# A nanobody at the active site of Prp

A cysteine at the start of a helix is the landmark of this site on the ribosomal processing cysteine protease Prp from Staphylococcaceae. The helix continues past exposed phenylalanines, with a strand and a glycine-rich loop alongside it.

Target sequence: MVEIEIKKSNINQIERITMRGHADYDVHGQDIVCAGASAVVFGSTNALFELTDGKVSVEQDPNGGYLKIEILEFDERADLILNSMIISLKTIEESYQEYIKISYK

Starting nanobody sequence: QVQLQESGGGLVQPGGSLRLSCAASGFISNFGAMSWVRQAPGEGREWVSSIFLLPGKGYYADSVKGRFTIARDNVKNTLYLLMDSLKSDDTAVYYCARMDNAFGYDSWGQGTQVTVSS

Predicted starting complex, target first:
């Protein structure tokens, strides 16, 4: 299962997105969700880097297991790109609820 | 299946420089990232730096920002870590790792030792 956790500030700005899960090519529904989620996340992260000067940290757990995107300094364009990414992930979740879960903190 | 092999470690004095290399064999998808992770004796692993394969922009832990540069040679399929202004705290085994699909590391190198001492 792909798990996505979103932390927003008190004024509804994205502070952090944490994403967990790994490919399991033996499970058909899991393969589709992993491929789709990866395309959305890495494509949106590339757009973030190409289109904004925002202070964004991208890091992986040193022991493996997750990818974290953290907003260090607010940037309106970066926030818009990340919200677009979340909308795309929610679109996948609507059809594949057993394989992807999005939650807010 | 990708195999990763690090090289370029060694003994260096404080303030010195080293270049680490990670040769990759096999396919690395454009949706992946590659990372450097280090482990000092008696400590847990610490993420150092990552690069997304497109557009090839590097990201760094605060402890190395401004001193380390990550880069990739797409033709040679090789990841680099240029380490400048080395400190004793940088002493560790340095691992190259790949994140290809989903959000975990799926391949690791064997590690290369970096020792910073006077």
């Amino acid at each position: 299962m792909v798990e996505i956790e979103i932390k927003k500030s008190n004024i509804n700005q994205i502070e952090r997105i944490t994403m967990r899960g790994h490919a399991d090519y033996d499970v058909h529904g899991q393969d589709i969700v992993c491929a789709g989620a990866s395309a959305v996340v890495f494509g949106s992260t590339n757009a973030l880097f190409e289109l904004t000067d925002g202070k964004v940290s991208v890091e992986q757990d040193p022991n493996g297991g997750y990818l974290k995107i953290e907003i260090l300094e607010f940037d309106e364009r970066a926030d818009l790109i990340l919200n677009s990414m979340i909308i795309s992930l929610k679109t996948i979740e609507e059809s594949y609820q057993e394989y992807i879960k999005i939650s807010y903190k | 299946q990708v195999q990763l092999q690090e090289s370029g470690g060694g003994l260096v004095q404080p303030g010195g420089s080293l270049r680490l290399s990670c040769a990759a064999s096999g396919f690395i998808s454009n949706f992946g990232a590659m990372s450097w992770v280090r482990q000092a004796p008696g400590e847990g692993r610490e993420w150092v730096s990552s690069i997304f394969l497109l557009p090839g922009k590097g990201y760094y832990a605060d402890s190395v920002k401004g001193r380390f540069t990550i880069a990739r040679d797409n033709v040679k399929n090789t990841l680099y870590l240029l380490m400048d202004s080395l400190k004793s705290d940088d002493t560790a085994v340095y691992y190259c790792a790949r994140m290809d699909n989903a959000f975990g590391y799926d391949s690791w190198g064997q590690g290369t030792q970096v020792t910073v001492s006077s």

All structures and outcomes described here were predicted by computation, and none was measured in an experiment. Each candidate carried a single change and was compared with the running best from which it was made.

## CDR3 and its neighbours between helix and loop

The first candidate changed the binder's asparagine 101 to serine, in CDR3, and was predicted to be tolerated, ranking about level with the start. Asn101 had rested against target Ala23 and hydrogen-bonded to target Tyr25. The serine variant could not be placed reliably, so its contacts could not explain the tie. The starting design remained the running best.

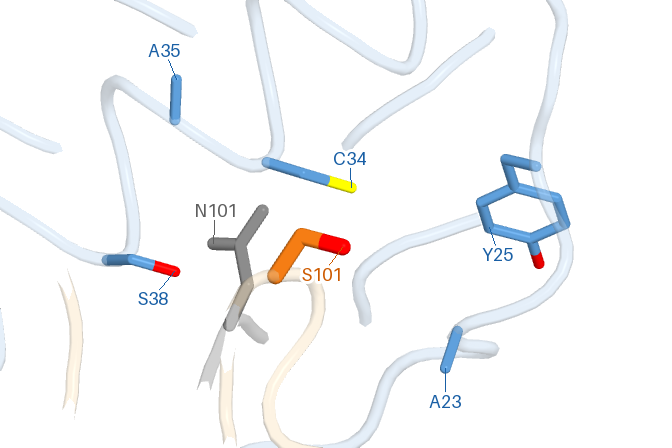
Asparagine 101 to serine, with the old side chain in gray, the new one in orange, and target residues including Ala23, Tyr25 and Cys34 in blue. These views use one predicted model apiece and draw its polar contacts as dashes; the text goes by what most predictions agree on, which may be fewer bonds.

Changing methionine 99 to glutamine, also in CDR3, was predicted to strengthen binding. Methionine had touched target Phe42 and Gln60. Glutamine kept only the Phe42 contact, while the binder's Phe103 gained one with target Cys34. An amide of similar length may suit this partly polar spot better than a thioether, though no new hydrogen bond appeared at this stage. Gln99 was carried forward.

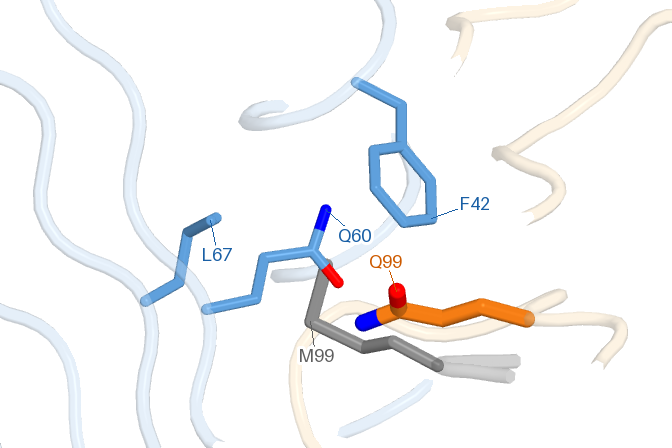
Methionine 99 to glutamine beside target Phe42, Gln60 and Leu67.

A candidate with CDR3 alanine 102 changed to arginine ranked far lower and was set aside. Alanine had sat against target Ser38 and hydrogen-bonded to it through its backbone. No dependable pose emerged with arginine. Where the backbone approaches the helix so closely, a long, charged side chain is probably hard to accommodate.

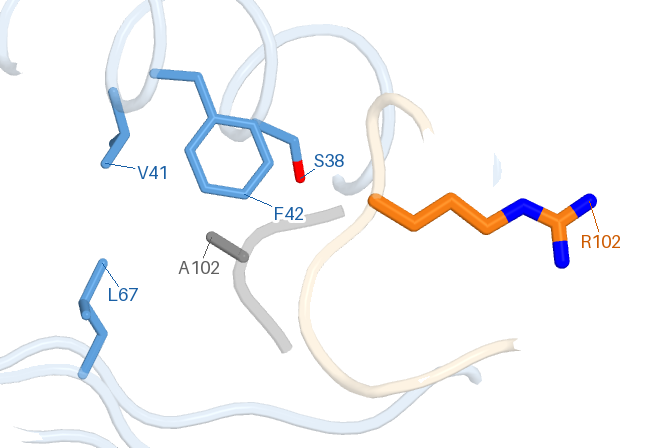
Alanine 102 to arginine, overlaid on the earlier design's pose, with target Ser38, Val41, Phe42 and Leu67.

In CDR1, serine 35 to aspartate was predicted to be very damaging. The serine had only grazed target Gln60, and the variant's placement was uncertain. Losing so faint a contact would hardly explain the result; burying a carboxylate without a compensating charge is a more plausible cost. Serine stayed.

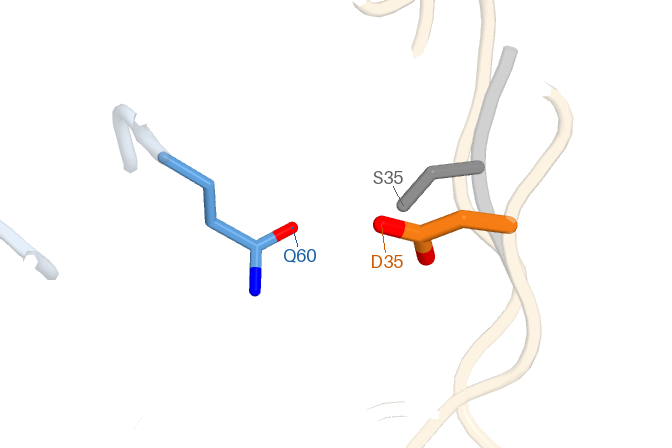
Serine 35 to aspartate next to target Gln60.

The change of tyrosine 105 to arginine, in CDR3, was expected to hurt badly. Tyrosine had lain along target Pro62, Asn63 and Gly64 and hydrogen-bonded to the backbone of Asp61. The arginine variant had no trustworthy pose and was dropped. A flat ring tipped with a hydroxyl can both cover a loop and bond to it, a combination that flexible arginine probably failed to reproduce.

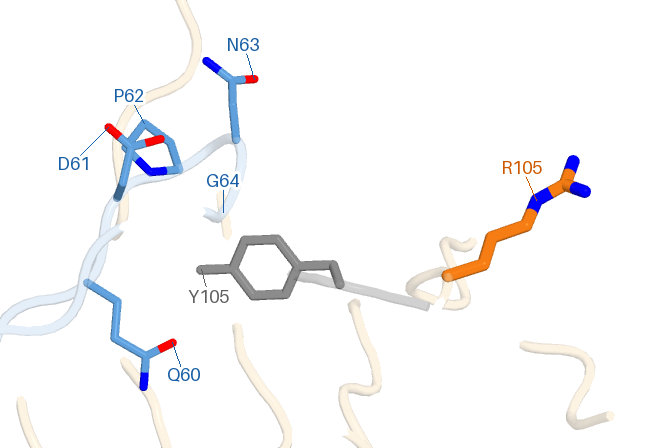
Tyrosine 105 to arginine, overlaid on the earlier design's pose, along target residues Gln60 to Gly64.

Next door in CDR3, glycine 104 to arginine was predicted to be advantageous. Glycine had merely brushed target Gly64 and Gly65, whereas arginine reached target Tyr25 and formed a backbone-to-backbone hydrogen bond with Gly64. The binder's Gln99 and Tyr105 gained bonds to the backbone of target Gly64 and Asn63, respectively, and its Trp47 met target Asp61. Binder Phe103 gave up a backbone bond to target Gly65, but the loop seemed more fully engaged overall. This candidate became the running best.

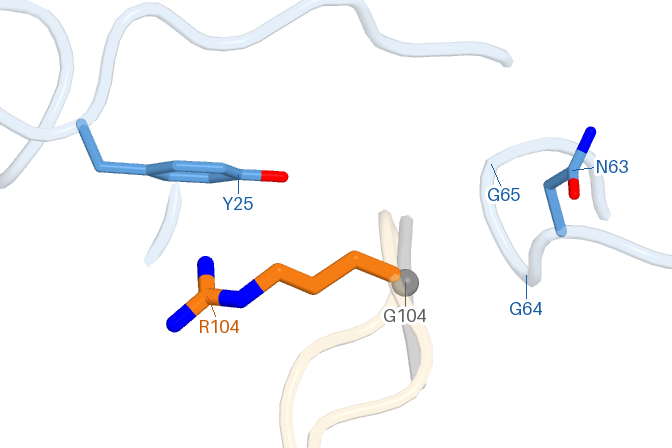
Glycine 104 to arginine with target Tyr25, Asn63, Gly64 and Gly65.

At the same position, arginine 104 to serine ranked lower. Serine made only glancing contact with target Tyr25 and Gly65. Target Gly64 lost its bonds to this residue and to binder Gln99, and the binder's Arg45 and Trp47 parted from target Pro62 and Asp61. Simply replacing a flexible glycine therefore seemed insufficient, and arginine's reach or charge probably mattered. Arg104 was retained.

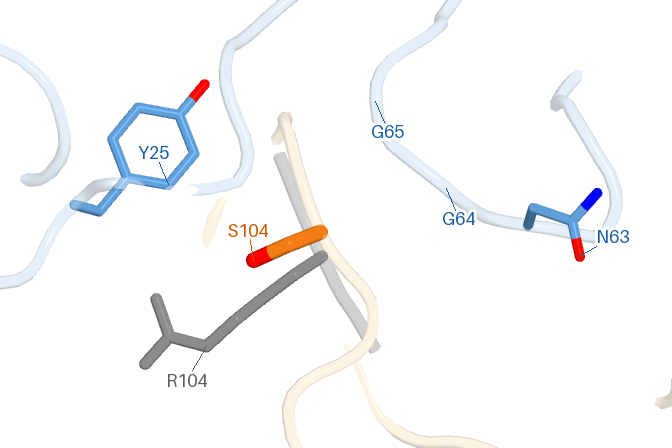
Arginine 104 to serine near target Tyr25, Gly64 and Gly65.

## The helix face and the hydrophobic surface beside it

Changing phenylalanine 31 to arginine, in CDR1, was predicted to weaken binding greatly. The ring had covered target Ala39 and Phe42, while arginine found no lasting partner. The binder's Phe52 also lost contact with target Phe49, as did its Gln99 with target Phe42. This nonpolar stretch of helix appeared to offer little to a charged group, and Phe31 was kept.

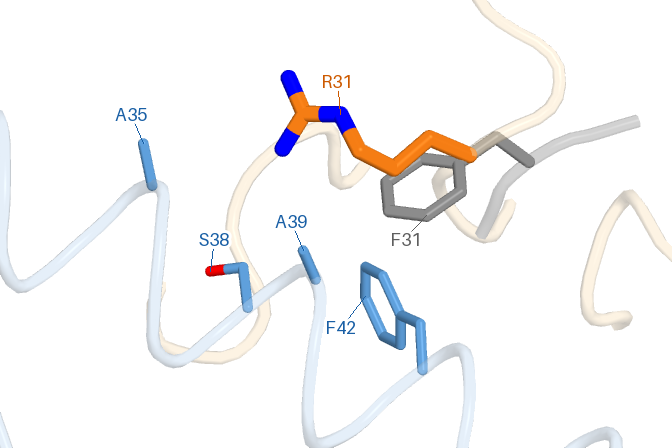
Phenylalanine 31 to arginine facing target Ala35, Ser38, Ala39 and Phe42.

The candidate that changed CDR3 phenylalanine 103 to valine ranked far below the running best. Phenylalanine had reached target Val2, Arg20, Gly21, Cys34 and Ala37. Valine lost Arg20 and Ala37, and a new contact between binder Ala102 and target Met19 did not compensate. The shorter side chain probably underfilled the space by the cysteine, so the ring remained in place.

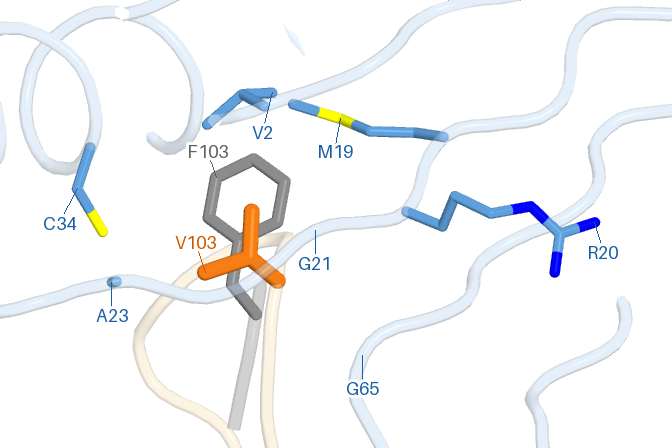
Phenylalanine 103 to valine among target residues including Val2, Arg20, Gly21 and Cys34.

In CDR2, phenylalanine 52 to aspartate was predicted to be severely damaging. The ring had nestled against target Phe42, Thr45 and Phe49, and the variant could not be positioned with confidence. A carboxylate would have to shed water to sit on this largely hydrophobic patch, likely with little in return. The change was discarded.

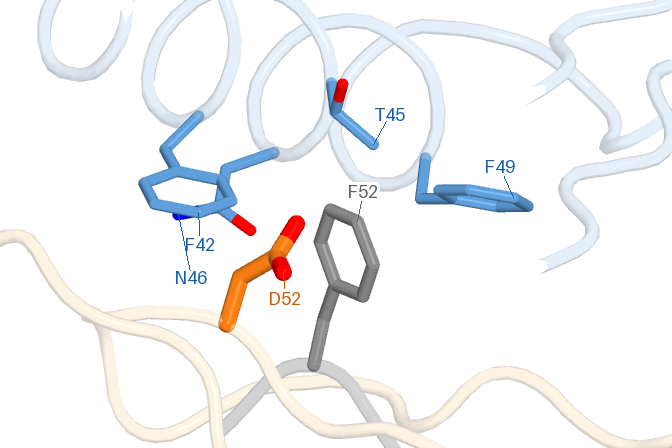
Phenylalanine 52 to aspartate opposite target Phe42, Thr45, Asn46 and Phe49.

Back in CDR3, alanine 102 to phenylalanine was expected to hurt. Alanine had touched target Ser38 and Phe42. Phenylalanine kept the Ser38 interactions, left Phe42, and reached target Met19, Gly65, Tyr66 and Leu67, adding a backbone bond to Gly65. However, the binder's Gln99 and Arg104 lost their bonds to target Gly64, and its Phe103 traded target Arg20 for Ala23. The ring seemed to win contacts by displacing its neighbours, and alanine stayed.

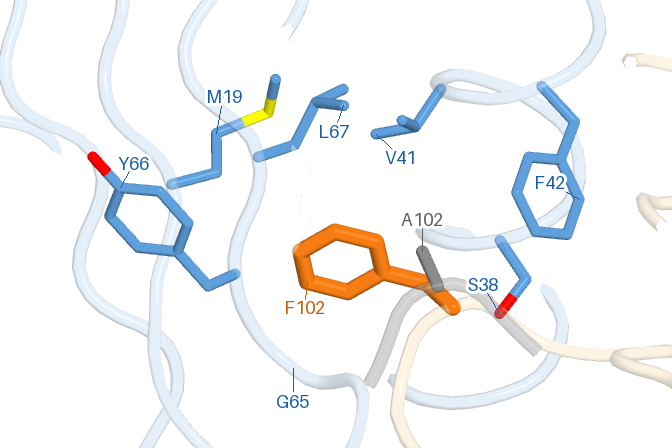
Alanine 102 to phenylalanine with target residues including Met19, Ser38, Gly65 and Leu67.

Changing phenylalanine 52 to tryptophan, in CDR2, was predicted to weaken binding. The larger ring held on to target Phe42, Thr45 and Phe49 and added Val58 and Leu67. Yet the bonds from binder Gln99 and Arg104 to target Gly64 disappeared, along with the contact between binder Trp47 and target Asp61. Extra bulk on the helix may have shifted the nanobody's seat on the loop. The running best was unchanged.

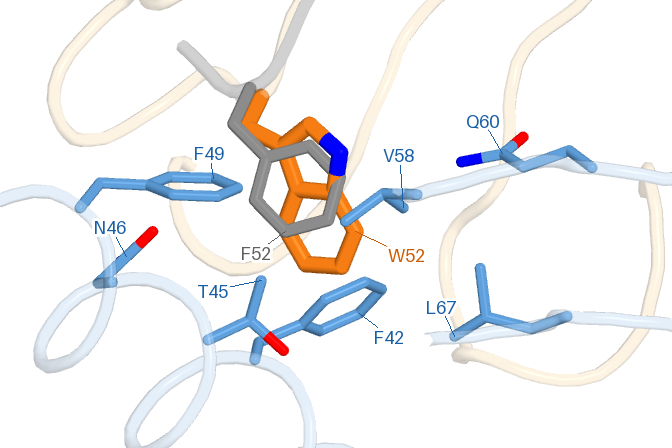
Phenylalanine 52 to tryptophan with target residues including Phe42, Phe49, Val58 and Leu67.

## From the target's loop to the CDR2 patch

In CDR3, tyrosine 105 to glutamate ranked much lower and was not kept. Tyrosine had covered target Pro62 through Gly64 and bonded to the backbone of Asp61 and Asn63, whereas the glutamate variant yielded no reliable pose. Since both a positive and a negative replacement fared poorly, loss of the tyrosine side chain was a likelier cause than the sign of the charge.

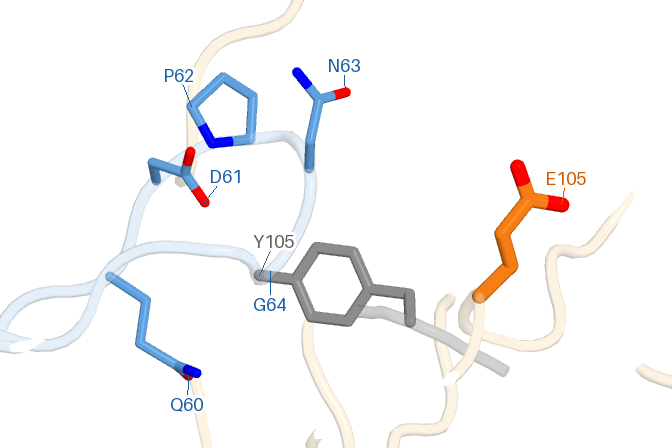
Tyrosine 105 to glutamate, overlaid on the earlier design's pose, along target residues Gln60 to Gly64.

The change of proline 55 to valine, in CDR2, was expected to help. Proline had touched target Phe49 and Glu50, and valine added Asn46. The binder's Leu54 exchanged its backbone hydrogen bond to target Asn46 for a packing contact, and its Arg104 reached target Ala23. Removing proline's backbone constraint while staying nonpolar may have let CDR2 settle against the helix. Val55 joined the running best.

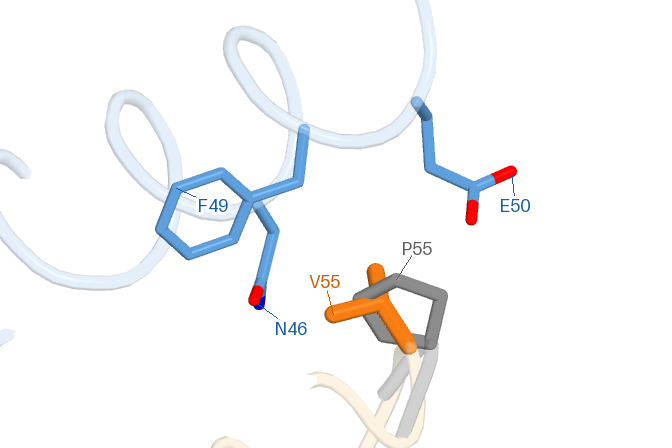
Proline 55 to valine beside target Asn46, Phe49 and Glu50.

At the base of CDR2, serine 50 to aspartate was predicted to weaken binding sharply. Aspartate preserved serine's hydrogen bond to target Gln60 and also pressed against that residue. Although binder Phe103 regained its backbone bond to target Gly65, the binder's Gln99 and Arg104 lost theirs to target Gly64, and its Trp47 left target Asp61. A larger, charged group enclosed here probably disturbed the fit against the loop. Serine was retained.

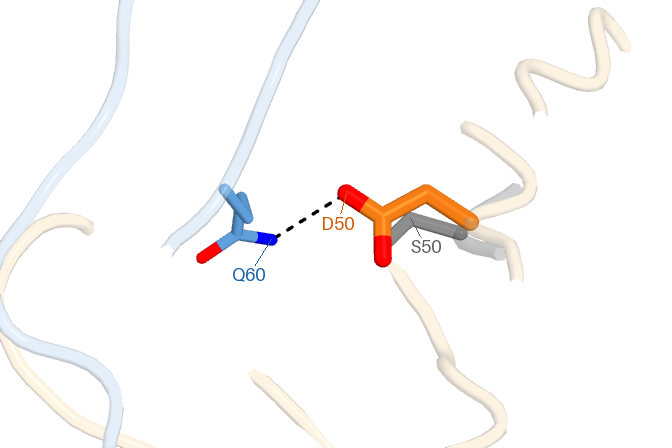
Serine 50 to aspartate next to target Gln60.

A candidate with CDR2 leucine 54 changed to serine ranked about the same as the running best. Leucine had leaned on target Asn46, which serine scarcely reached. That contact apparently contributed little, as might be expected at the rim of an interface. With no gain to carry forward, Leu54 stayed.

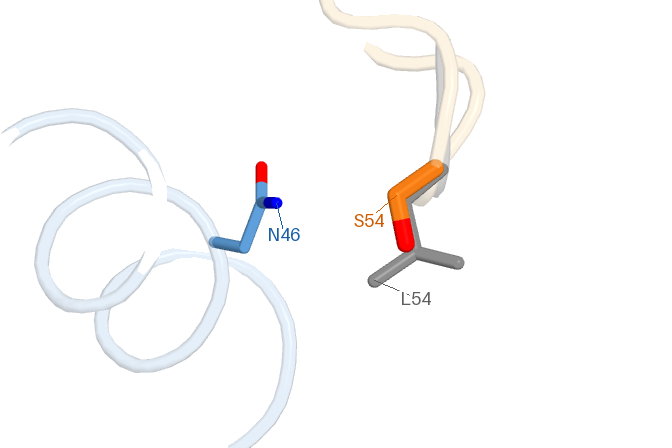
Leucine 54 to serine near target Asn46.

## Along the middle of the helix

Changing phenylalanine 52 to leucine, in CDR2, was predicted to be advantageous. Leucine kept target Thr45 and Phe49 but gave up Phe42 and Val58. The binder's Tyr59 left target Ser57 and gained both contact and a hydrogen bond with target Gln60, while binder Val55 and Arg104 lost touch with target Phe49 and Ala23, respectively. Taken with aspartate and tryptophan, this suggested a position suited to a hydrophobic side chain modest enough to leave its neighbours room. Leu52 was carried forward.

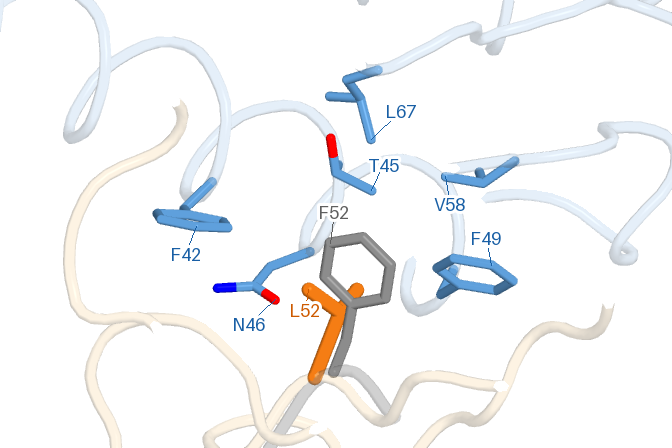
Phenylalanine 52 to leucine with target residues including Phe42, Thr45, Phe49 and Val58.

In CDR3, asparagine 101 to valine was predicted to be highly damaging and was not adopted. In the running best, asparagine only skimmed target Cys34, Ser38 and Phe42. Valine made a backbone hydrogen bond to target Ser38, but binder Ala102 lost its own bond and contact there, and binder Gln99 lost its bond to target Gly64. New contacts from the binder's Leu52 and Phe103 to target Phe42, and from Phe103 to target Met19, did not offset this. Because serine had been tolerated, albeit in the starting design, valine's branched, nonpolar shape may have rearranged CDR3.

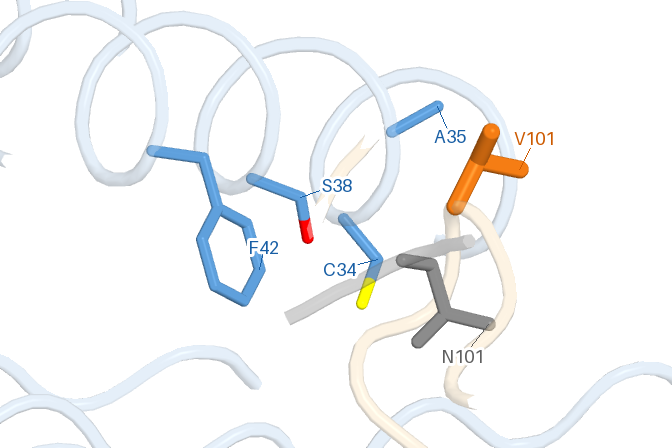
Asparagine 101 to valine beside target Cys34, Ala35, Ser38 and Phe42.

## The whole interface

The overall best design combined methionine 99 to glutamine, glycine 104 to arginine, proline 55 to valine and phenylalanine 52 to leucine. It ranked far higher than the start, and its interface was predicted with confidence.

Final nanobody sequence: QVQLQESGGGLVQPGGSLRLSCAASGFISNFGAMSWVRQAPGEGREWVSSILLLVGKGYYADSVKGRFTIARDNVKNTLYLLMDSLKSDDTAVYYCARQDNAFRYDSWGQGTQVTVSS

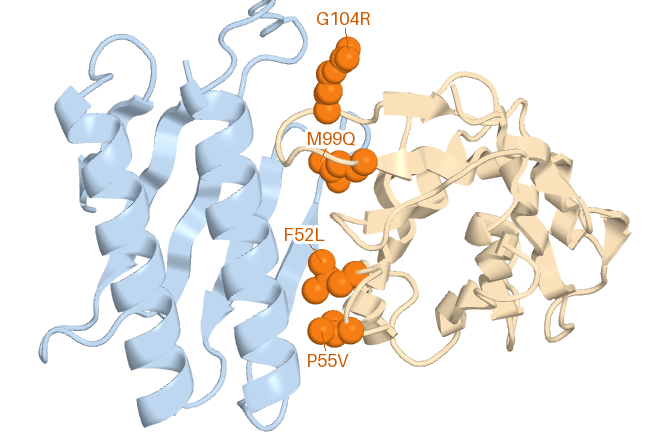
The final complex, with the target in pale blue, the binder in pale orange and the side chains that differ from the start as orange spheres.

Along the target's helix, the predictions favored nonpolar binder side chains of well-matched size: phenylalanine at 31 over Ala39 and Phe42, leucine at 52 on Thr45 and Phe49, and valine at 55 by Asn46 and Glu50. Near the cysteine, they favored a full aromatic ring at binder position 103, a small alanine at 102 against target Ser38, and a small polar residue at 101.

At the target's loop, they favored hydrogen bonds to the backbone, supplied by the binder's Gln99, Arg104 and Tyr105, with its Ser50 and Tyr59 bonding to target Gln60 nearby. They disfavored aspartate at binder positions 35, 50 and 52, arginine at 31 and 102, and either charge at 105. They also disfavored extra bulk at 52 and 102, where added contacts came with the loss of hydrogen bonds to target Gly64.